# Swapping residues in a nanobody against a bacterial glutaredoxin-related protein

A short helix and the loops on either side of it make up the surface this nanobody comes to cover. The patch mixes greasy, polar and charged side chains, and belongs to a glutaredoxin-related protein from the bacterial candidate phyla.

Target sequence: MMRVIIYTTPTCRSCGVAKQFLAERGVGFTEYDISKDQKKMVELVSRTGRASVPIIEIDGDFIVGFDKHRLAKKLGLL

Starting nanobody: QVQLVESGGGVVQPGRSLRLSCAASGSISRIKIMGWYRQAPGKQRELVASIDVGTGSTNYADSVKGRFTISRDNSKNTMYLQMNSLKPEDTAVYYCYALVLSSPDPDLSDAYLYWGQGTQVTVSS

Predicted structure:
Amino acid sequence: MMRVIIYTTPTCRSCGVAKQFLAERGVGFTEYDISKDQKKMVELVSRTGRASVPIIEIDGDFIVGFDKHRLAKKLGLL
Amino acid sequence: QVQLVESGGGVVQPGRSLRLSCAASGSISRIKIMGWYRQAPGKQRELVASIDVGTGSTNYADSVKGRFTISRDNSKNTMYLQMNSLKPEDTAVYYCYALVLSSPDPDLSDAYLYWGQGTQVTVSS
């Protein structure tokens, strides 16, 4: 079972698009609001070099931003 | 570029207090988070405390909650860590850090971590 986590903030417009993409394809995911967790934000920056959301983690691999093609490939939907 | 200078470390007996300072200079307008990590000998750095510069929201490691207080003086661009009820296990090098955004729009921003050189805190009888 793939573990999918999407890191978001309340003001992130593209995060809603990413969540809808996953939901439409029946992909379960955990949403993590990083605006409430400064430690997680620092950890993500140290690993990815970005503070921008969405960040999508799939089995420990990070996709920064909403990359529809890369997400589909990682999820085995292509 | 951001420069961070820590001060206030020292040797104290258990149960005593210290106040650490971290002065920030350079391109400080885009600092999002400031905080403290510590590293004991032979261990990895661990988070101690952090503060969101814009909102004032704070975060603490469980091991220091109720004993340590992080604060910031915006007029001096200085962050403080008040460390009360110090224990031998608090012995470490304490590093100030800053998370800096490359632009005001976080959706389009790279982020950078800057670290100070560290200040030694030793708690022993």
């Amino acid at each position: 079972m793939m573990r999918v986590i999407i890191y978001t903030t309340p003001t992130c417009r593209s995060c809603g698009v990413a969540k809808q993409f996953l939901a439409e394809r029946g992909v379960g995911f955990t949403e993590y609001d990083i605006s409430k967790d400064q430690k997680k934000m620092v950890e993500l920056v140290s690993r990815t070099g970005r503070a921008s959301v969405p960040i999508i983690e799939i089995d420990g691999d990070f996709i920064v931003g909403f990359d529809k093609h890369r997400l589909a490939k990682k999820l085995g939907l292509l | 570029q951001v420069q961070l200078v820590e001060s206030g470390g020292g040797v104290v007996q258990p149960g005593r207090s210290l106040r650490l300072s971290c002065a920030a200079s350079g391109s400080i307008s885009r600092i999002k988070i400031m905080g403290w990590y510590r590293q004991a000998p032979g261990k990895q750095r661990e988070l101690v405390a952090s503060i969101d510069v814009g909102t004032g929201s704070t975060n603490y490691a469980d091991s220091v909650k109720g004993r340590f207080t992080i604060s910031r003086d915006n007029s001096k661009n200085t962050m403080y860590l008040q460390m009360n009820s110090l224990k031998p296990e608090d012995t470490a090098v304490y590093y100030c850090y800053a998370l800096v955004l490359s632009s005001p729009d976080p959706d389009l921003s790279d982020a950078y971590l800057y670290w100070g050189q560290g200040t030694q805190v030793t708690v022993s009888s």

Numbering is sequential along each chain and follows no antibody scheme. The target's helix presents Gln38, Lys39, Met41, Val42, Val45 and Ser46, between loop residues Ser35 to Asp37 and Gly49 to Val53. All structures and binding effects here are computed, so experiments might tell a different story.

Each round alters the template, meaning the best design so far. The swaps fall in the nanobody's binding loops, CDR1, CDR2 and CDR3.

## Round 1: I33R+D107E

The starting nanobody has no reliable placement on the target, so the partners of its Ile33 (CDR1) and Asp107 (CDR3) are unknown. What do arginine and glutamate do in their places?

Result: The pair ranks worse. Placement remains uncertain, leaving no contacts to explain why.

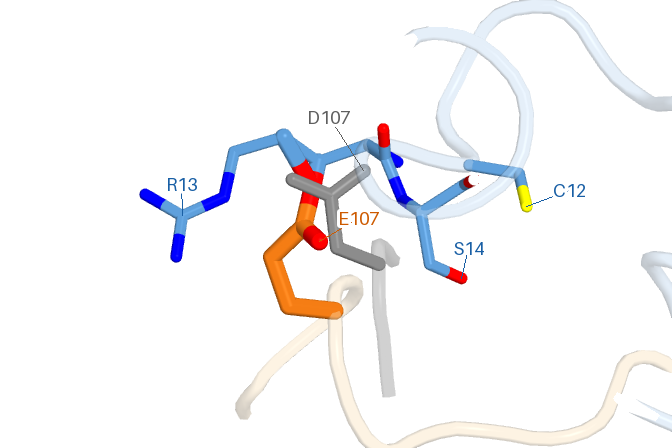
D107E near target Cys12, Arg13 and Ser14, with the old binder laid onto the new pose (old side chain gray, new one orange, target residues blue). These views use one predicted model apiece and draw its polar contacts as dashes; the description keeps to bonds found in a majority of the models.

## Round 2: L108S

Leu108 in CDR3 also has no known partner. What if it becomes a small, polar serine?

Result: The swap is predicted to be harmful, again without a trustworthy structure to interpret.

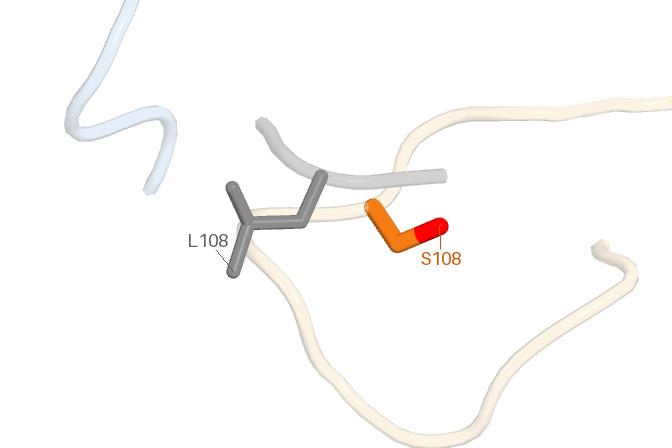
L108S, with the old binder laid onto the new pose and no target residue near enough to draw.

## Round 3: Y97Q+P106I

Neither Tyr97 nor Pro106 in CDR3 has assignable contacts. How do glutamine and isoleucine compare?

Result: This design is predicted to bind better and becomes the template. It settles into a defined position, with Ile106 against target Met41 and Ala51, and Gln97 grazing target Val42. Isoleucine may supply a useful hydrophobic contact, but neither swap is tested alone.

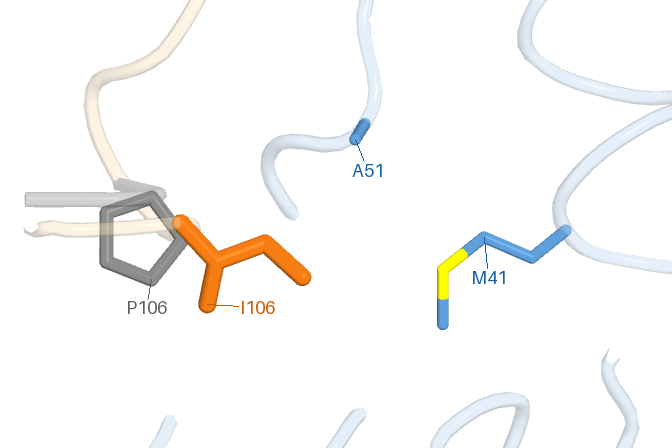
P106I beside target Met41 and Ala51.

## Round 4: I33V

The template's Ile33 rests against target Gln38, Met41 and Val42. What happens with valine, one carbon smaller?

Result: The swap is expected to reduce affinity. Val33 reaches only Gln38. Binder Ser50 and the Ile51 backbone also lose hydrogen bonds to that residue, and binder Asp110 stops packing against target Arg50. Valine seems too short to fill the space beside the helix.

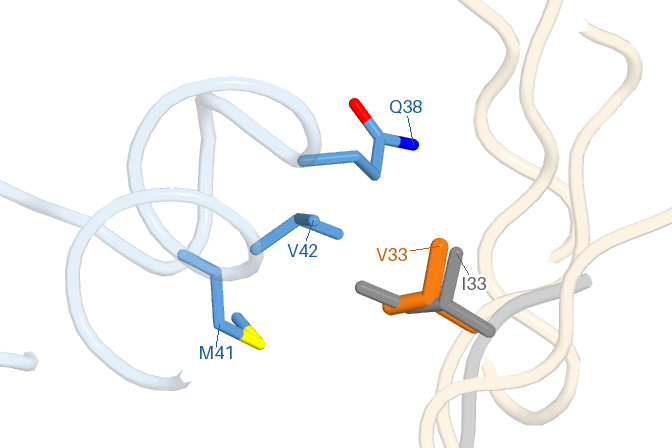
I33V with target Gln38, Met41 and Val42.

## Round 5: L101W+D110Y

In CDR3, Leu101 brushes target Ala51, while Asp110 lies against target Arg50 and forms a salt bridge with it. How do two aromatic residues fare?

Result: The variant is a far poorer predicted binder and cannot be placed reliably. Removing the salt bridge or adding tryptophan's bulk could each be responsible.

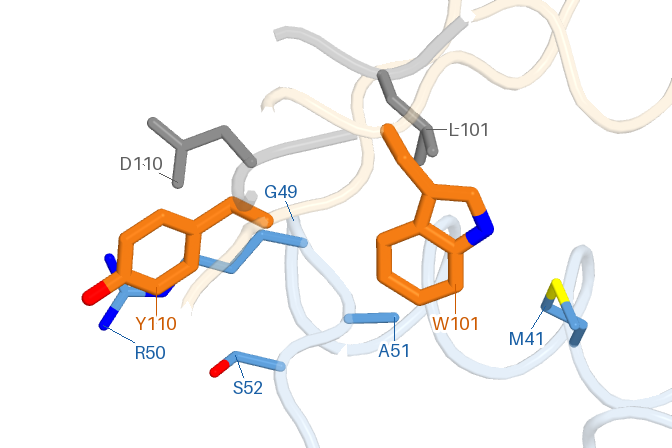
L101W+D110Y among target Met41, Gly49, Arg50, Ala51 and Ser52.

## Round 6: D52Q+L113F

Asp52 in CDR2 just reaches target Gln38, and Leu113 in CDR3 covers target Val42, Val45 and Ser46. What do glutamine and phenylalanine change?

Result: Together they rank far worse, and the binding geometry becomes uncertain. The ring may crowd the helix, though this round cannot separate that from the lost charge.

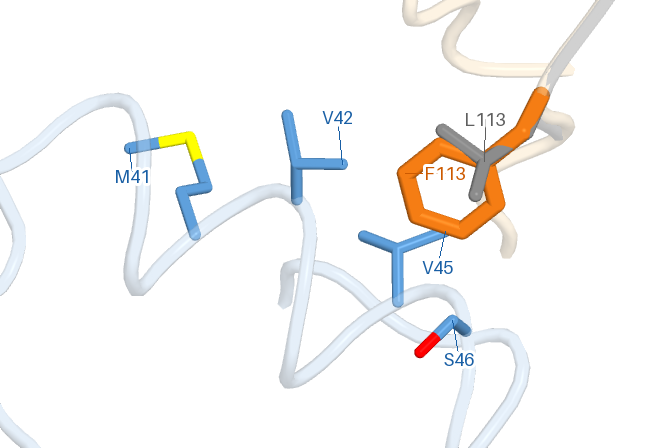
L113F by target Met41, Val42, Val45 and Ser46, with the variant laid onto the earlier design's pose.

## Round 7: S50H

Ser50 in CDR2 hydrogen-bonds to target Gln38. How does histidine, also capable of hydrogen bonding, behave here?

Result: It is predicted to bind worse, with no dependable placement. An imidazole ring may not fit where a small hydroxyl does.

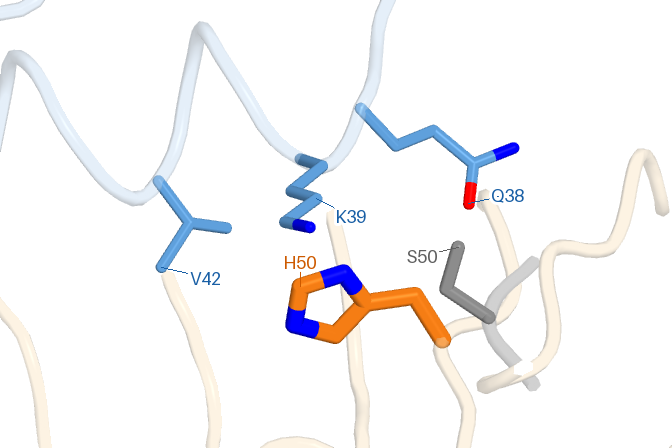
S50H near target Gln38, Lys39 and Val42.

## Round 8: L99A+L108R

Leu99 in CDR3 sits against target Met41, Val42 and Val45, while binder Leu108 skims target Arg50 and Ser52. What if the first shrinks and the second turns positive?

Result: The combination is predicted to be harmful, and its position is unresolved. Alanine could leave a hydrophobic gap, or the new arginine could repel target Arg50.

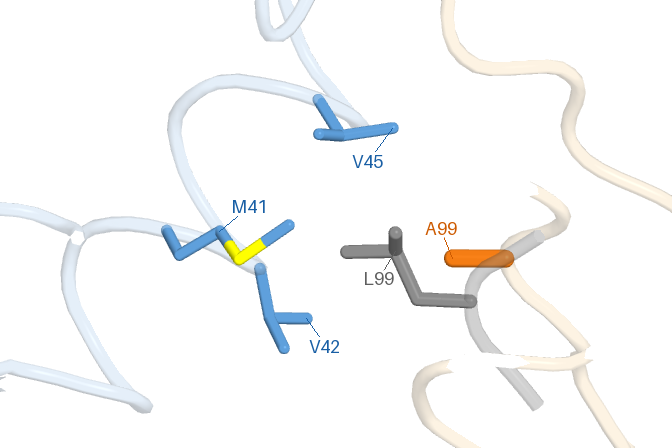
L99A facing target Met41, Val42 and Val45.

## Round 9: S57L

Ser57 in CDR2 hydrogen-bonds to target Gln38 through its backbone. Does a leucine side chain matter here?

Result: The swap is expected to enhance affinity and joins the template. Leu57 keeps the backbone bond and leans on target Lys36, plausibly using lysine's hydrocarbon stem. Binder Asn59 gains packing and a hydrogen bond with Gln38, and the backbone of binder Asp107 bonds to target Arg50.

These gains apparently outweigh the loss of binder Ile51's bond to Gln38, and of packing by binder Ile106 and Asp110 against target Met41 and Arg50.

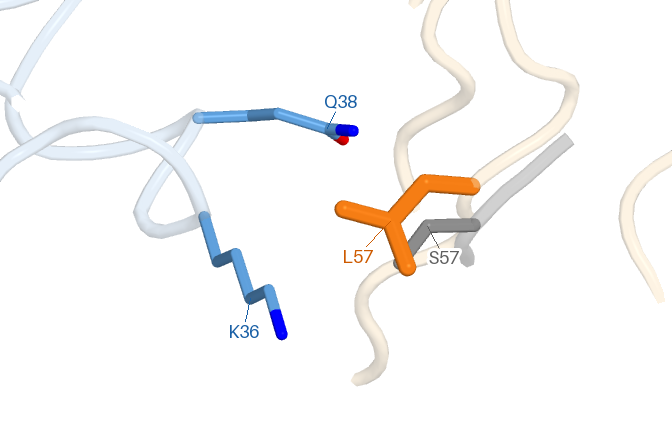
S57L with target Lys36 and Gln38.

## Round 10: A111P

Ala111 in CDR3 nestles against target Val45 and Arg50, and its backbone hydrogen-bonds to that of target Gly49. What does proline do?

Result: The design is predicted to bind far worse. Pro111 keeps the packing and adds target Ala51, but the Gly49 bond disappears, probably because proline has no backbone NH to donate. Binder Ser50 and Asn59 also lose contacts with target Gln38. Extra packing by binder Ile33 and Ile106 evidently does not compensate.

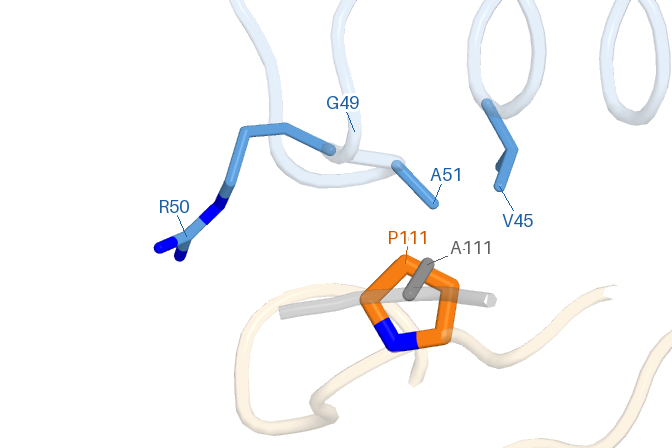
A111P amid target Val45, Gly49, Arg50 and Ala51.

## Round 11: I51M+L113R

Ile51 in CDR2 makes only glancing contact with target Gln38, while binder Leu113 still covers target Val42, Val45 and Ser46. How do methionine and arginine compare?

Result: The pair is predicted to be very harmful, leaving no clear binding arrangement. A charge pressed against the valines is a plausible cause, although I51M may contribute.

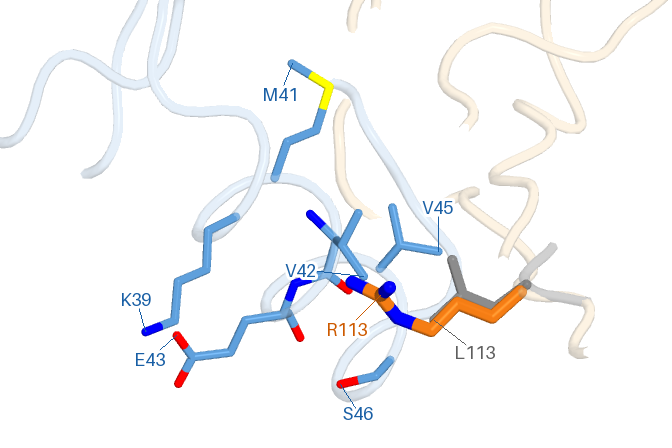
L113R by target Lys39, Met41, Val42, Glu43, Val45 and Ser46, with the variant laid onto the earlier design's pose.

## Round 12: L99M

Binder Leu99 meets target Met41, Val42 and Val45. What about methionine, also hydrophobic but longer and unbranched?

Result: It ranks far worse, and the complex is no longer well defined. This suggests that leucine's shape matters as well as its greasiness.

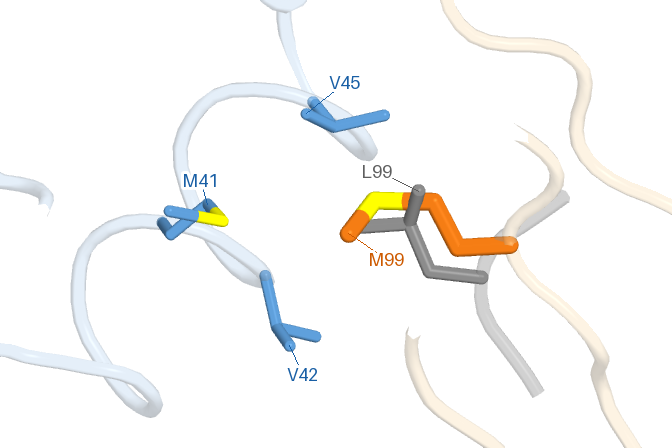
L99M opposite target Met41, Val42 and Val45.

## Round 13: L113F

Binder Leu113, lying over target Val42, Val45 and Ser46, now changes alone. What is phenylalanine's own effect?

Result: The swap is expected to reduce affinity sharply, and no reliable placement emerges. The ring is probably too bulky for this spot, which could also account for round 6.

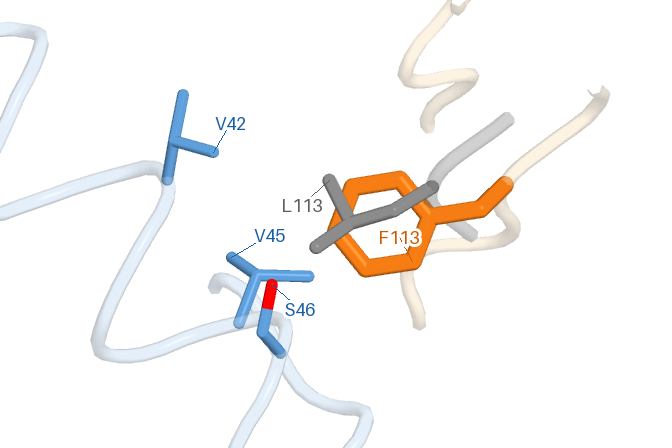
L113F with target Val42, Val45 and Ser46.

## Round 14: D107Q

Binder Asp107 holds target Arg50 through a backbone hydrogen bond. What follows if it becomes a longer, neutral glutamine?

Result: The swap is predicted to be helpful and is carried forward. Gln107 retains the bond and also rests against target Ser52, so its extra reach may be the benefit.

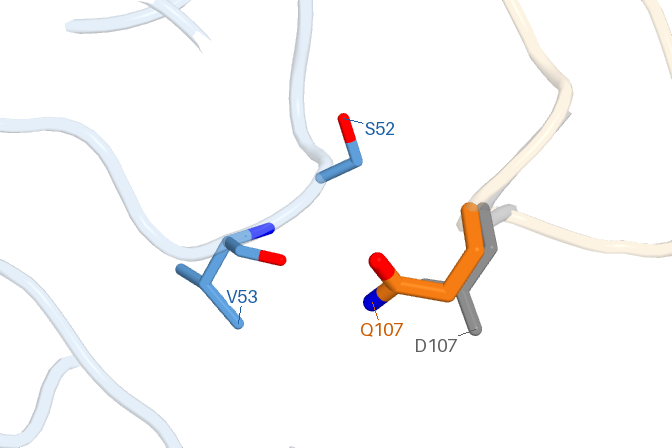
D107Q beside target Ser52 and Val53.

## Round 15: I33L

In the current template, Ile33 contacts target Gln38 and Met41. Does leucine, the same size but branched farther out, make a difference?

Result: This is a better predicted binder and the new template. Leu33 touches the same residues, while binder Asn59 gains a hydrogen bond to the backbone of target Lys36. The altered shape may let CDR2 settle more favorably.

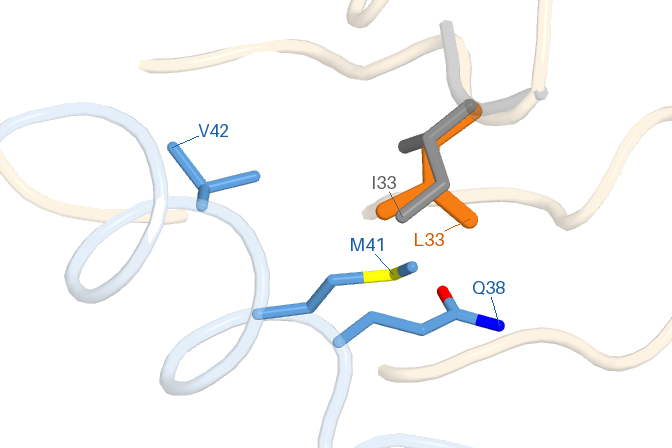
I33L near target Gln38, Met41 and Val42.

## Round 16: L108S

Binder Leu108 now only grazes target Arg50. How does the serine from round 2 fare in this setting?

Result: It ranks about the same, and the template keeps leucine. Ser108 touches Arg50 just as lightly, suggesting that this side chain contributes little here. The contrast with round 2 shows that a swap's predicted effect depends on the surrounding design.

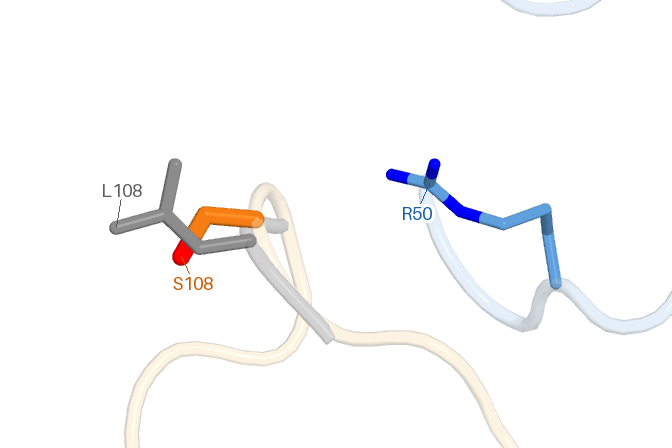
L108S next to target Arg50.

## Round 17: Q107Y

Binder Gln107 bonds through its backbone to target Arg50, lies against target Ser52 and by now also hydrogen-bonds to the backbone of target Val53. What does tyrosine make of this site?

Result: The variant is predicted to bind worse. Tyr107 presses against Val53 but loses glutamine's interactions, and binder Ser109 loses its backbone bond to Arg50. Ring packing seems a poor trade for those hydrogen bonds.

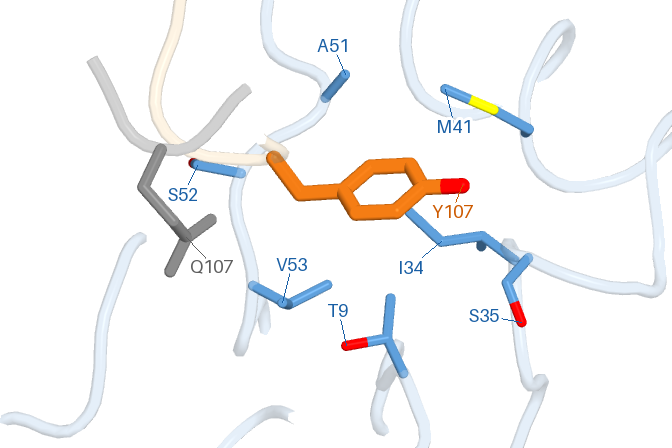
Q107Y with target residues including Met41, Ala51, Ser52 and Val53, the old binder laid onto the new pose.

## The final design: I33L+S57L+Y97Q+P106I+D107Q

The best design is the template from round 15. It ranks far better than the start and has a confidently modelled interface.

Final sequence: QVQLVESGGGVVQPGRSLRLSCAASGSISRIKLMGWYRQAPGKQRELVASIDVGTGLTNYADSVKGRFTISRDNSKNTMYLQMNSLKPEDTAVYYCQALVLSSPDIQLSDAYLYWGQGTQVTVSS

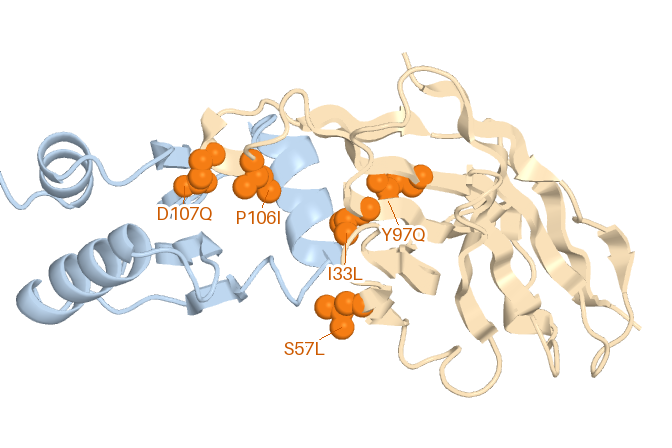
The final complex, with the target pale blue, the binder pale orange and side chains that differ from the start as orange spheres.

## What this target wants from a binder

The predictions favor closely fitted aliphatic side chains over the target helix's Met41, Val42 and Val45, with leucine the best residue tried at binder positions 33, 99 and 113. Target Gln38 calls for hydrogen bonds, supplied by the binder's small Ser50, its Asn59 and the backbone of Leu57.

Along the target loop from Gly49 to Val53, they favor backbone hydrogen bonds from binder positions 107, 109 and 111, with glutamine at 107, alanine at 111 and a hydrophobic contact from Ile106. Position 108 appears more forgiving in the final design.

The predictions argue against shrinking position 33, using methionine at 99, or putting rings at 50, 107 or 113. They also strongly disfavor proline at 111, where added packing comes at the cost of a backbone hydrogen bond.